The target is the DUF2187 domain-containing protein from Tetragenococcus halophilus.

Target sequence: MIQEKIHVGGLNFDKPKPTVSKKKGIKLGDICRAKSEMFSGWLRCEVVKLYQNAAMVKIIACRNPQDDVVQHELDDVAIVRIRDLTVLKEVS

Starting nanobody, numbered sequentially along the chain like the target: QVKLQQSGGGLVQPGGSLRLSCAASESLSKFYAVGWYRQAPGNQRELVATILLGGTLDYADSVKGRFTISRDNAKNTVYLQMNNLEPGDTAVYYCNLGKLKGYGHTIDYWGQGTQVTVSS

Predicted complex (target, then binder):
């Protein structure tokens, strides 16, 4: 009955390949510390999209409280360079 | 609803140049990413070039030094200048604008696509 509705709105044009950055092994879902010129302090964040040399991250916390305004203006999302990300690893 | 109108493209010999355009119905300042992807037959769509929030430029390694992305905010238009074209650049090129939807969600808008063919 319902046959082709999954091609509307939910298209996989941007289906992110599971991409690991060669330089740092960064992958989707990683929790990272980040620097960005849009913020005065570093960010604790989660990687949600990967580009060639950049990532979109979801901001979990800003070290500098003044950056909370910028975080809110960006709906908790920032674009950062992969070279400015450091994966925060939990002890196994 | 954001509308994207692509122009440019066509057939060109190796070593040639083309300029692609993508005009948006809204200010480009509303998007965290404005850029170009391409898809050759039998391949997945791949990033070519994007301008990210804050002005960061991100290029696929295969096009660095040959392609230049730029934007004209007054015209709400993003451009891709493609120089020294190679047969491997043959693909349908799509402009893509990424917008934040709130609550950590995103939405992408795609142009209609334009064919670029590099053939001797």
């Amino acid at each position: 009955m319902i046959q082709e509705k999954i091609h509307v709105g939910g298209l996989n044009f941007d289906k992110p390949k599971p991409t690991v950055s060669k330089k740092k092994g960064i992958k989707l879902g990683d929790i990272c510390r980040a620097k960005s010129e849009m913020f005065s302090g570093w960010l604790r964040c989660e990687v949600v999209k990967l580009y060639q040399n950049a990532a979109m991250v979801k901001i979990i916390a800003c070290r500098n409280p003044q950056d909370d305004v910028v975080q809110h203006e960006l709906d908790d999302v920032a674009i950062v360079r992969i070279r400015d990300l450091t994966v925060l690893k939990e002890v196994s | 609803q954001v509308k994207l109108q692509q122009s440019g493209g066509g057939l060109v010999q190796p070593g040639g140049s083309l300029r692609l355009s993508c005009a948006a119905s809204e200010s480009l300042s509303k998007f965290y990413a404005v850029g170009w992807y391409r898809q050759a037959p039998g391949n997945q769509r791949e990033l070519v070039a994007t301008i990210l929030l804050g002005g960061t430029l991100d290029y696929a390694d295969s096009v660095k030094g040959r392609f230049t992305i730029s934007r004209d905010n007054a015209k709400n238009t993003v451009y891709l200048q493609m120089n020294n074209l190679e047969p491997g650049d043959t693909a349908v090129y799509y402009c893509n604008l990424g917008k934040l939807k709130g609550y950590g969600h995103t939405i992408d808008y795609w142009g209609q696509g334009t064919q670029v063919t590099v053939s001797s």

All structures and binding effects described here are computed predictions, not laboratory measurements.

The first step makes Leu52Tyr and Leu53Asn in the binder's CDR2 and Leu100Val in CDR3. Put simply, the binder is predicted to stick less tightly. The substitutions make two greasy side chains more polar and shorten another, but neither design settles into a reliable pose, so contacts cannot explain the decline. The starting sequence remains the reference, the best design so far.

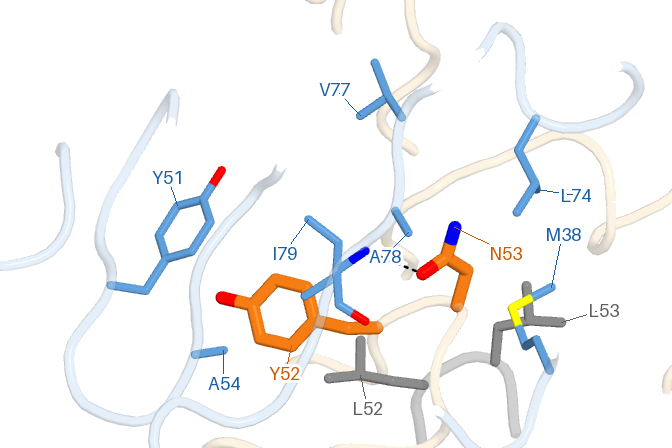
Leu52Tyr and Leu53Asn with target Met38, Tyr51, Leu74 and Ile79, showing old side chains in gray, new ones in orange and target residues in blue. In every panel, a dashed line is a polar contact in that particular model; a bond that most other predictions lack is treated as absent in the text.

What is modeled next is Asp58Trp in CDR2 with Asp108Arg in CDR3, and the pair appears to impair binding. One negative charge gives way to a large aromatic ring and the other to a positive charge. The binder's placement is still uncertain, leaving no dependable contacts to interpret. Both aspartates stay.

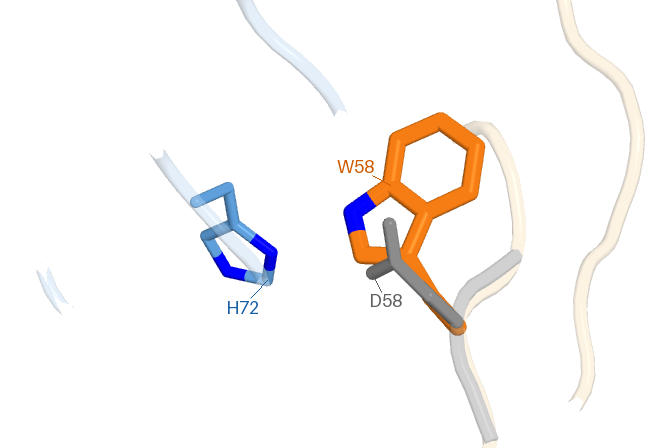
Asp58Trp with target His72, the old binder laid onto the new pose.

Tyr32Phe in CDR1, Gly55Val in CDR2 and Thr106Phe in CDR3, when placed in the reference, leave predicted binding about where it was. All three make the loops more hydrophobic, yet no well-defined complex emerges. Extra nonpolar surface is evidently not sufficient in itself, and none of the three is kept.

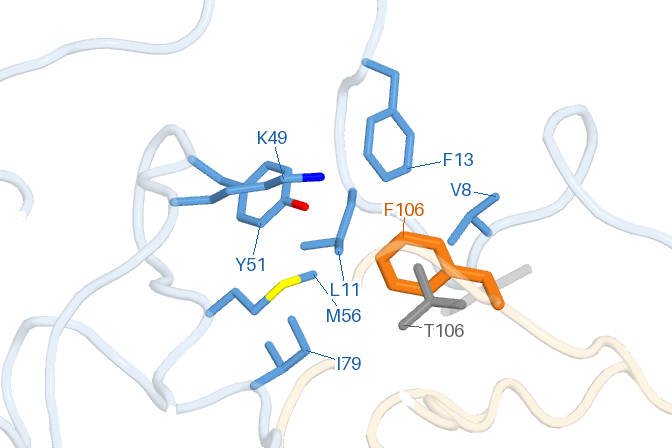
Thr106Phe with target Phe13, Lys49, Tyr51 and Met56.

The next step combines Thr56Ile in CDR2 with Tyr103His and Gly104Trp in CDR3. Basically, these push predicted binding sharply upward, and a well-defined pose appears. The binder's Ile56 rests against target Ile79 and Val80, its His103 makes a backbone hydrogen bond to target Asp75, and its Trp104 lies against target Val48 and Lys58.

Isoleucine is a natural partner for aliphatic side chains, and tryptophan's broad ring can cover both a valine and the hydrocarbon stem of a lysine. These contacts plausibly anchor the two loops, though the credit cannot be divided. This design becomes the reference.

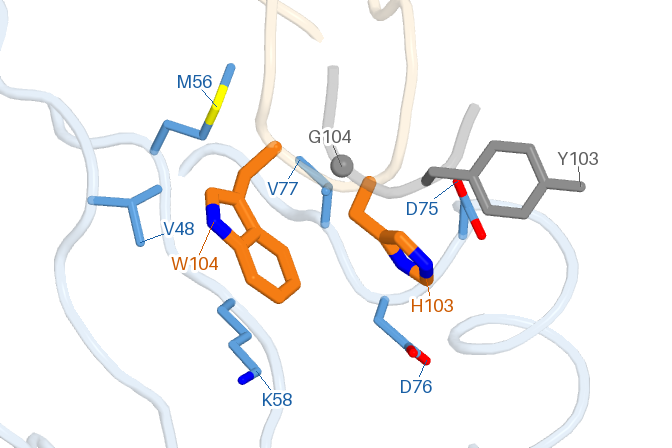
Gly104Trp and Tyr103His with target Val48, Lys58, Asp75 and Val77.

Now come Tyr32Ile in CDR1 and Tyr59Leu in CDR2. Put simply, they are expected to make the binder stick more tightly. The binder's Tyr32 gives up a hydrogen bond to target Tyr51 and packing against target Met56, and Ile32 only grazes those residues and target Ile79. At binder position 59, however, a faint touch on target Gln52 and Asn53 becomes backbone hydrogen bonding, while framework Leu47 gains contact with that same Gln52.

Because the new bonds involve backbone, the smaller side chains may help indirectly, by letting the binder seat closer to this target loop. Both substitutions are carried forward.

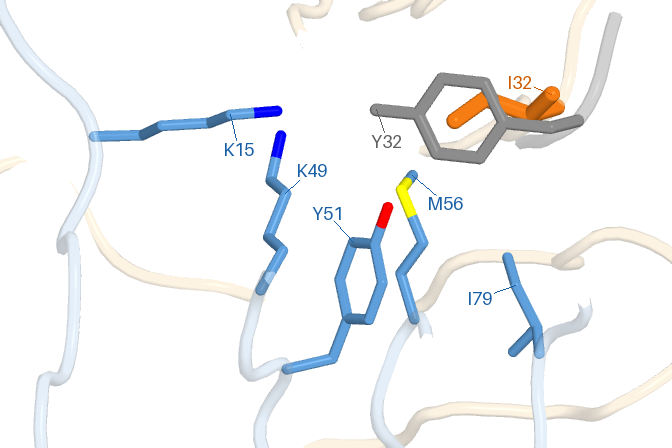
Tyr32Ile with target Tyr51, Met56 and Ile79.

Modeled next are Leu52Ile in CDR2 and Thr106Trp in CDR3, which appear to impair binding severely. In the reference, the binder's Leu52 sits against target Tyr51 and Ile79, and its Thr106 hydrogen-bonds to target Lys49. The variant has no trustworthy pose. Isoleucine branches closer to the backbone than leucine, and tryptophan replaces a small hydroxyl-bearing side chain with a bulky ring, so either could spoil the fit. Neither is kept.

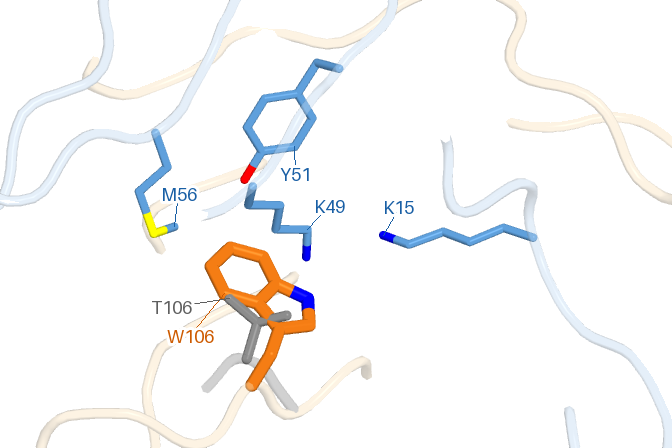
Thr106Trp with target Lys15, Lys49, Tyr51 and Met56, the variant laid onto the earlier design's pose.

Leu53Met and Asp58His in CDR2, with Trp104Phe in CDR3, shift the reference's predicted binding very unfavorably. The pose becomes unreliable after three contact sites change at once. In the reference, the binder's Leu53 touches target Ile79 and its Trp104 covers target Val48 and Lys58. Its Asp58 nestles against target Gln52 and Asn53, hydrogen-bonding to their backbone and making a further bond to Asn53. Histidine may reproduce that network poorly, but its effect is not isolated. The reference stands.

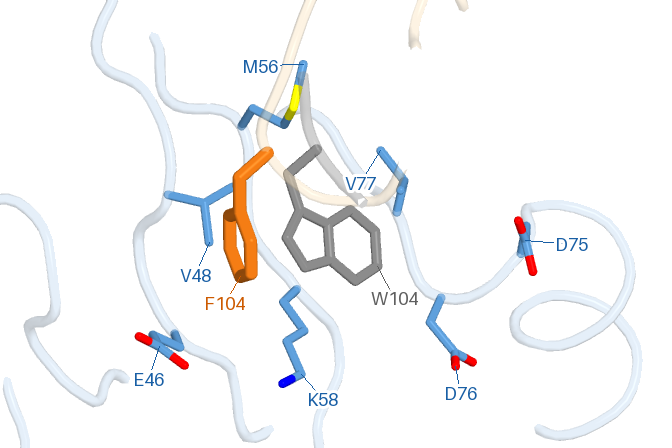
Trp104Phe with target Val48, Met56 and Lys58, the variant laid onto the earlier design's pose.

Val34Ile beside CDR1 comes with Trp104Gly and Thr106Phe in CDR3. Basically, the set pushes predicted binding downward. Binder position 34 makes no lasting contact either way. Gly104 gives up the tryptophan's packing and merely brushes target Asp75, while Phe106 trades the hydrogen bond to target Lys49 for packing on it and on target Met56.

The pose also moves. The binder's Leu53 reaches target Leu74, but its Tyr37 and Asn96 lose target Lys15, and its Leu47 loses target Gln52. A complex can therefore form without Trp104, although the new contacts seem not to repay the losses. The set is dropped.

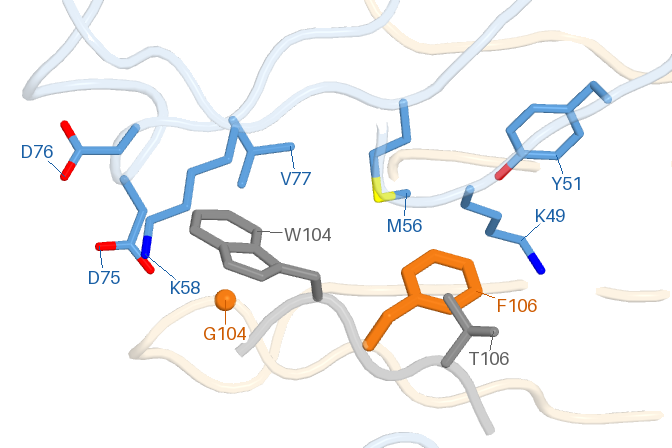
Thr106Phe and Trp104Gly with target Lys49, Met56, Lys58 and Asp75.

The following step makes Ile32Val in CDR1, Gly54Tyr in CDR2 and Trp104Thr in CDR3. Put simply, the binder is predicted to stick far less tightly, and it loses its defined pose. The binder's Ile32 makes only light contacts in the reference, and its Gly54 just skims target Met38. Tyrosine may crowd that spot, while threonine is too small to cover target Val48 and Lys58 as tryptophan does. The reference is unchanged.

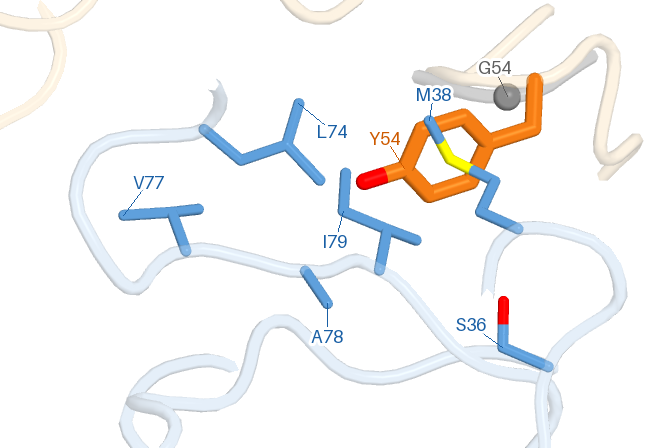
Gly54Tyr with target Met38, Leu74 and Ile79, the variant laid onto the earlier design's pose.

What is modeled here is Gly54Thr with Asp58Pro, both in CDR2, and binding appears to suffer greatly. No dependable pose remains. Proline lacks the carboxylate that the binder's Asp58 presents to target Gln52 and Asn53, and it constrains the backbone. Threonine adds bulk near target Met38 and restricts a flexible glycine position. Either could be responsible, and both are discarded.

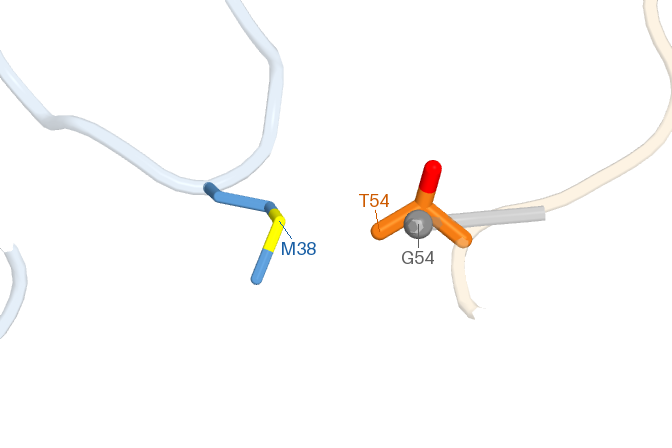
Gly54Thr with target Met38, the variant laid onto the earlier design's pose.

Ala33Gly in CDR1 and Gly98Glu in CDR3, when placed in the reference, shift predicted binding favorably. Binder position 33 has no steady contact before or after. Position 98 goes from having none to forming salt bridges with target Lys15 and Lys49, while also hydrogen-bonding to and packing against target Tyr51.

Glutamate suits this site because its negative charge can serve both lysines and accept a bond from the tyrosine hydroxyl. It is the likelier source of the gain, though Gly33 could affect loop shape. The binder's Ile56 loses contact with target Val80, but the pair gives the new reference.

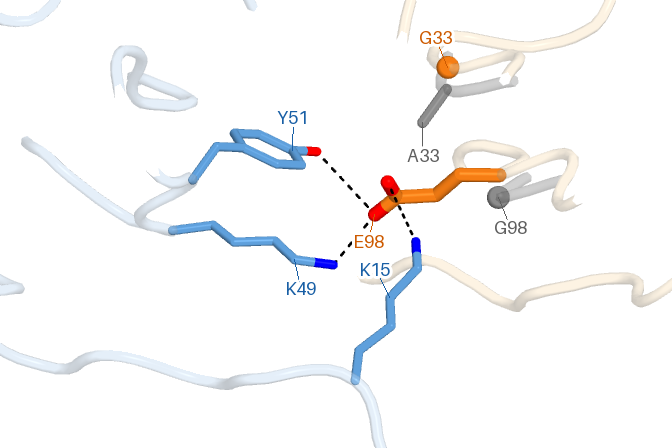
Gly98Glu and Ala33Gly with target Lys15, Lys49 and Tyr51.

Next are Ile32Pro in CDR1 and Asp108Asn in CDR3. Basically, they push predicted binding steeply downward. The binder's Ile32, which by now rests against target Ile79, becomes a proline that hardly reaches it. Asn108 still lies against target Lys15, but offers a neutral hydrogen bond where aspartate makes a salt bridge. The pose shifts, and the binder's Ile56 regains target Val80. Lost charge pairing and a stiffened CDR1 are both plausible causes, and neither substitution is retained.

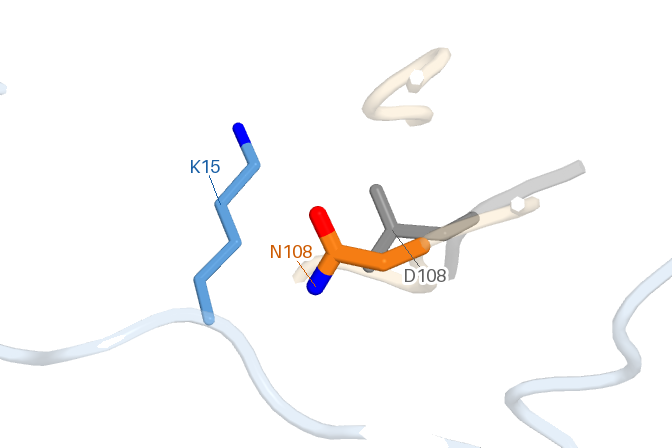
Asp108Asn with target Lys15.

Leu59Tyr in CDR2 is then combined with Glu98Gly and Trp104Glu in CDR3. Put simply, the binder is expected to stick much less tightly, with no convincing pose. Tyr59 returns where leucine accompanies backbone bonds to target Gln52 and Asn53, and Gly98 removes the acid between target Lys15 and Lys49. An earlier reference holds a pose with both Tyr59 and Gly98, which casts some suspicion on Glu104. It might pair with target Lys58, but is a poor cover for target Val48. The reference stays.

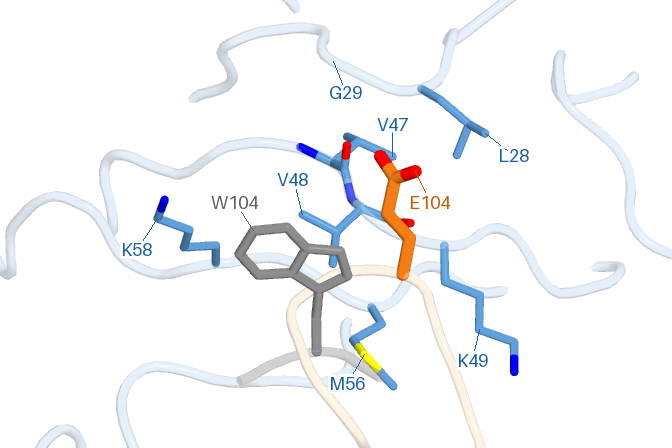
Trp104Glu with target Val48, Lys49 and Lys58, the variant laid onto the earlier design's pose.

Modeled in this case are Leu53Val in CDR2 and Trp104Tyr in CDR3, and they appear to weaken binding. The binder's Val53 still meets target Ile79, its Tyr104 keeps target Val48 and Lys58 and adds Val77, and its Ile56 recovers target Val80. These contacts do not explain the decline, though the smaller side chains may bury less surface. Leu53 and Trp104 remain.

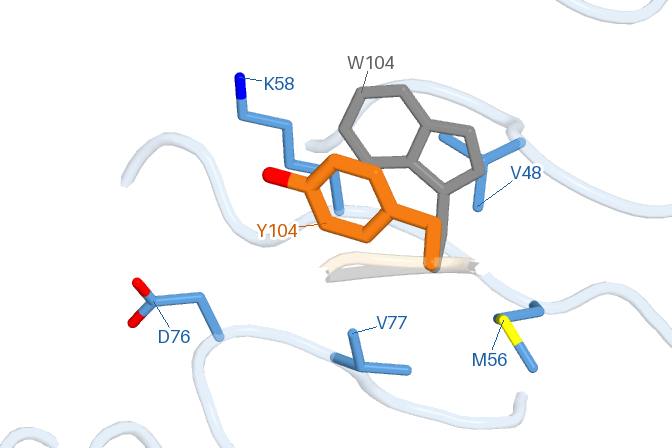
Trp104Tyr with target Val48, Lys58 and Val77.

Ile56Glu in CDR2 and Glu98Ala in CDR3, when placed in the reference, shift predicted binding strongly for the worse, leaving the pose uncertain. The binder's Ile56 lies against target Ile79 and Arg81. Glutamate might attract the arginine, but it brings charge to a nonpolar contact with the isoleucine. Alanine, meanwhile, cannot make Glu98's salt bridges to target Lys15 and Lys49 or its hydrogen bond to target Tyr51. Neither is adopted.

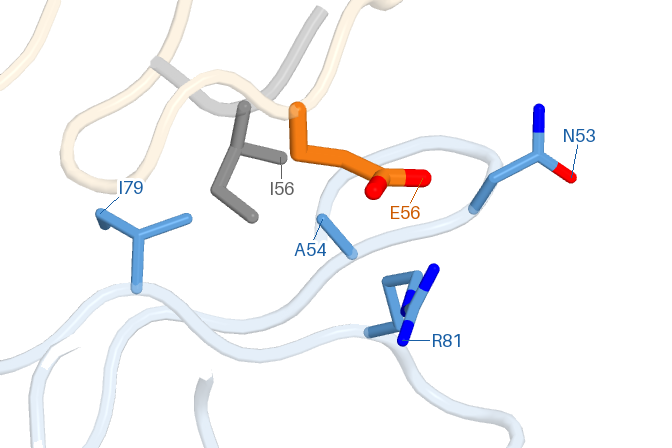
Ile56Glu with target Asn53, Ala54, Ile79 and Arg81.

Glu98Leu, Leu100Phe and Gly102Arg all fall in CDR3. Basically, they push predicted binding downward. The binder's Leu98 still leans on target Tyr51 but loses the hydrogen bond and both salt bridges. Phe100 meets target Met56 and Val77 as leucine does, and Arg102 finds no steady partner where glycine brushes target Asp75. The binder's Thr106 also slips from hydrogen bonding to packing on target Lys49. The lost polar contacts are the likeliest explanation, and the reference holds.

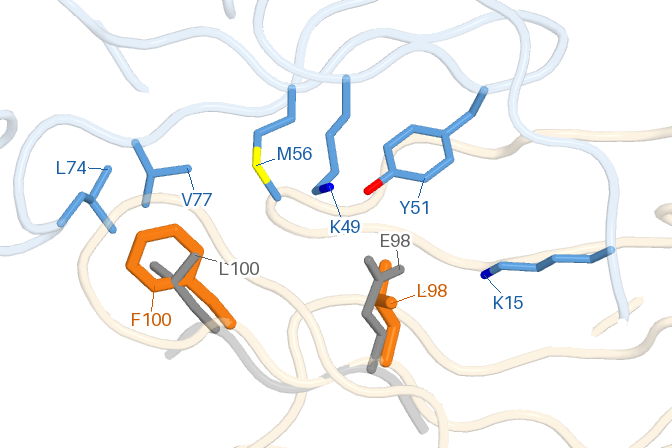
Glu98Leu and Leu100Phe with target Lys15, Lys49, Tyr51, Met56 and Val77.

The best design overall carries Tyr32Ile, Ala33Gly, Thr56Ile, Tyr59Leu, Gly98Glu, Tyr103His and Gly104Trp. It has a confidently modeled interface and is predicted to bind far better than the start.

Its sequence is: QVKLQQSGGGLVQPGGSLRLSCAASESLSKFIGVGWYRQAPGNQRELVATILLGGILDLADSVKGRFTISRDNAKNTVYLQMNNLEPGDTAVYYCNLEKLKGHWHTIDYWGQGTQVTVSS

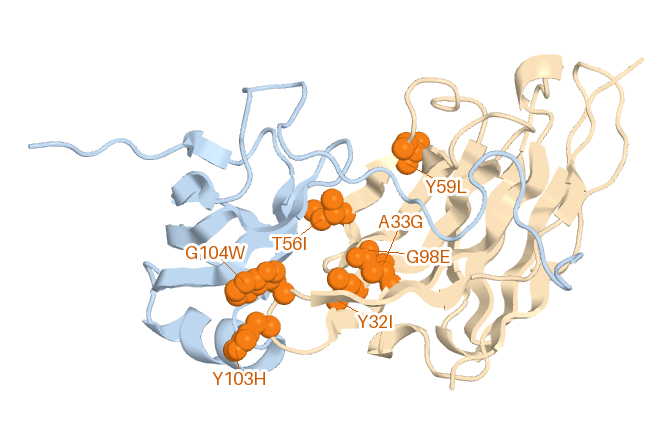
The whole final complex, with the target in pale blue, the binder in pale orange and side chains that differ from the start as orange spheres.

The predictions favor a binder that meets the target's Lys15 and Lys49 with acidic and polar side chains. The binder's Glu98 bridges both lysines and bonds to target Tyr51, Asp108 and Asn96 engage Lys15, and Thr106 bonds to Lys49. Framework Tyr37 and Trp110 also pack on that Lys15, reaching target Pro16 and Phe13 respectively. At target Gln52 and Asn53, the favored arrangement is hydrogen bonding from the binder's Asp58 and at Leu59, with Leu47 alongside.

The target's strands call for nonpolar partners. The binder's Ile32, Leu52, Leu53 and Ile56 gather around target Ile79, its Leu100 meets target Met56 and Val77, and its large aromatic Trp104 covers target Val48 and Lys58.

The predictions disfavor removing the binder's acids at 58, 98 and 108, shrinking Trp104, enlarging Gly54, or putting proline at 32 or charge at 56. Each was tried only alongside other substitutions, so these cautions are inferences. Overall, the models favor added bulk where it covers nonpolar surface without giving up the salt bridges and hydrogen bonds nearby.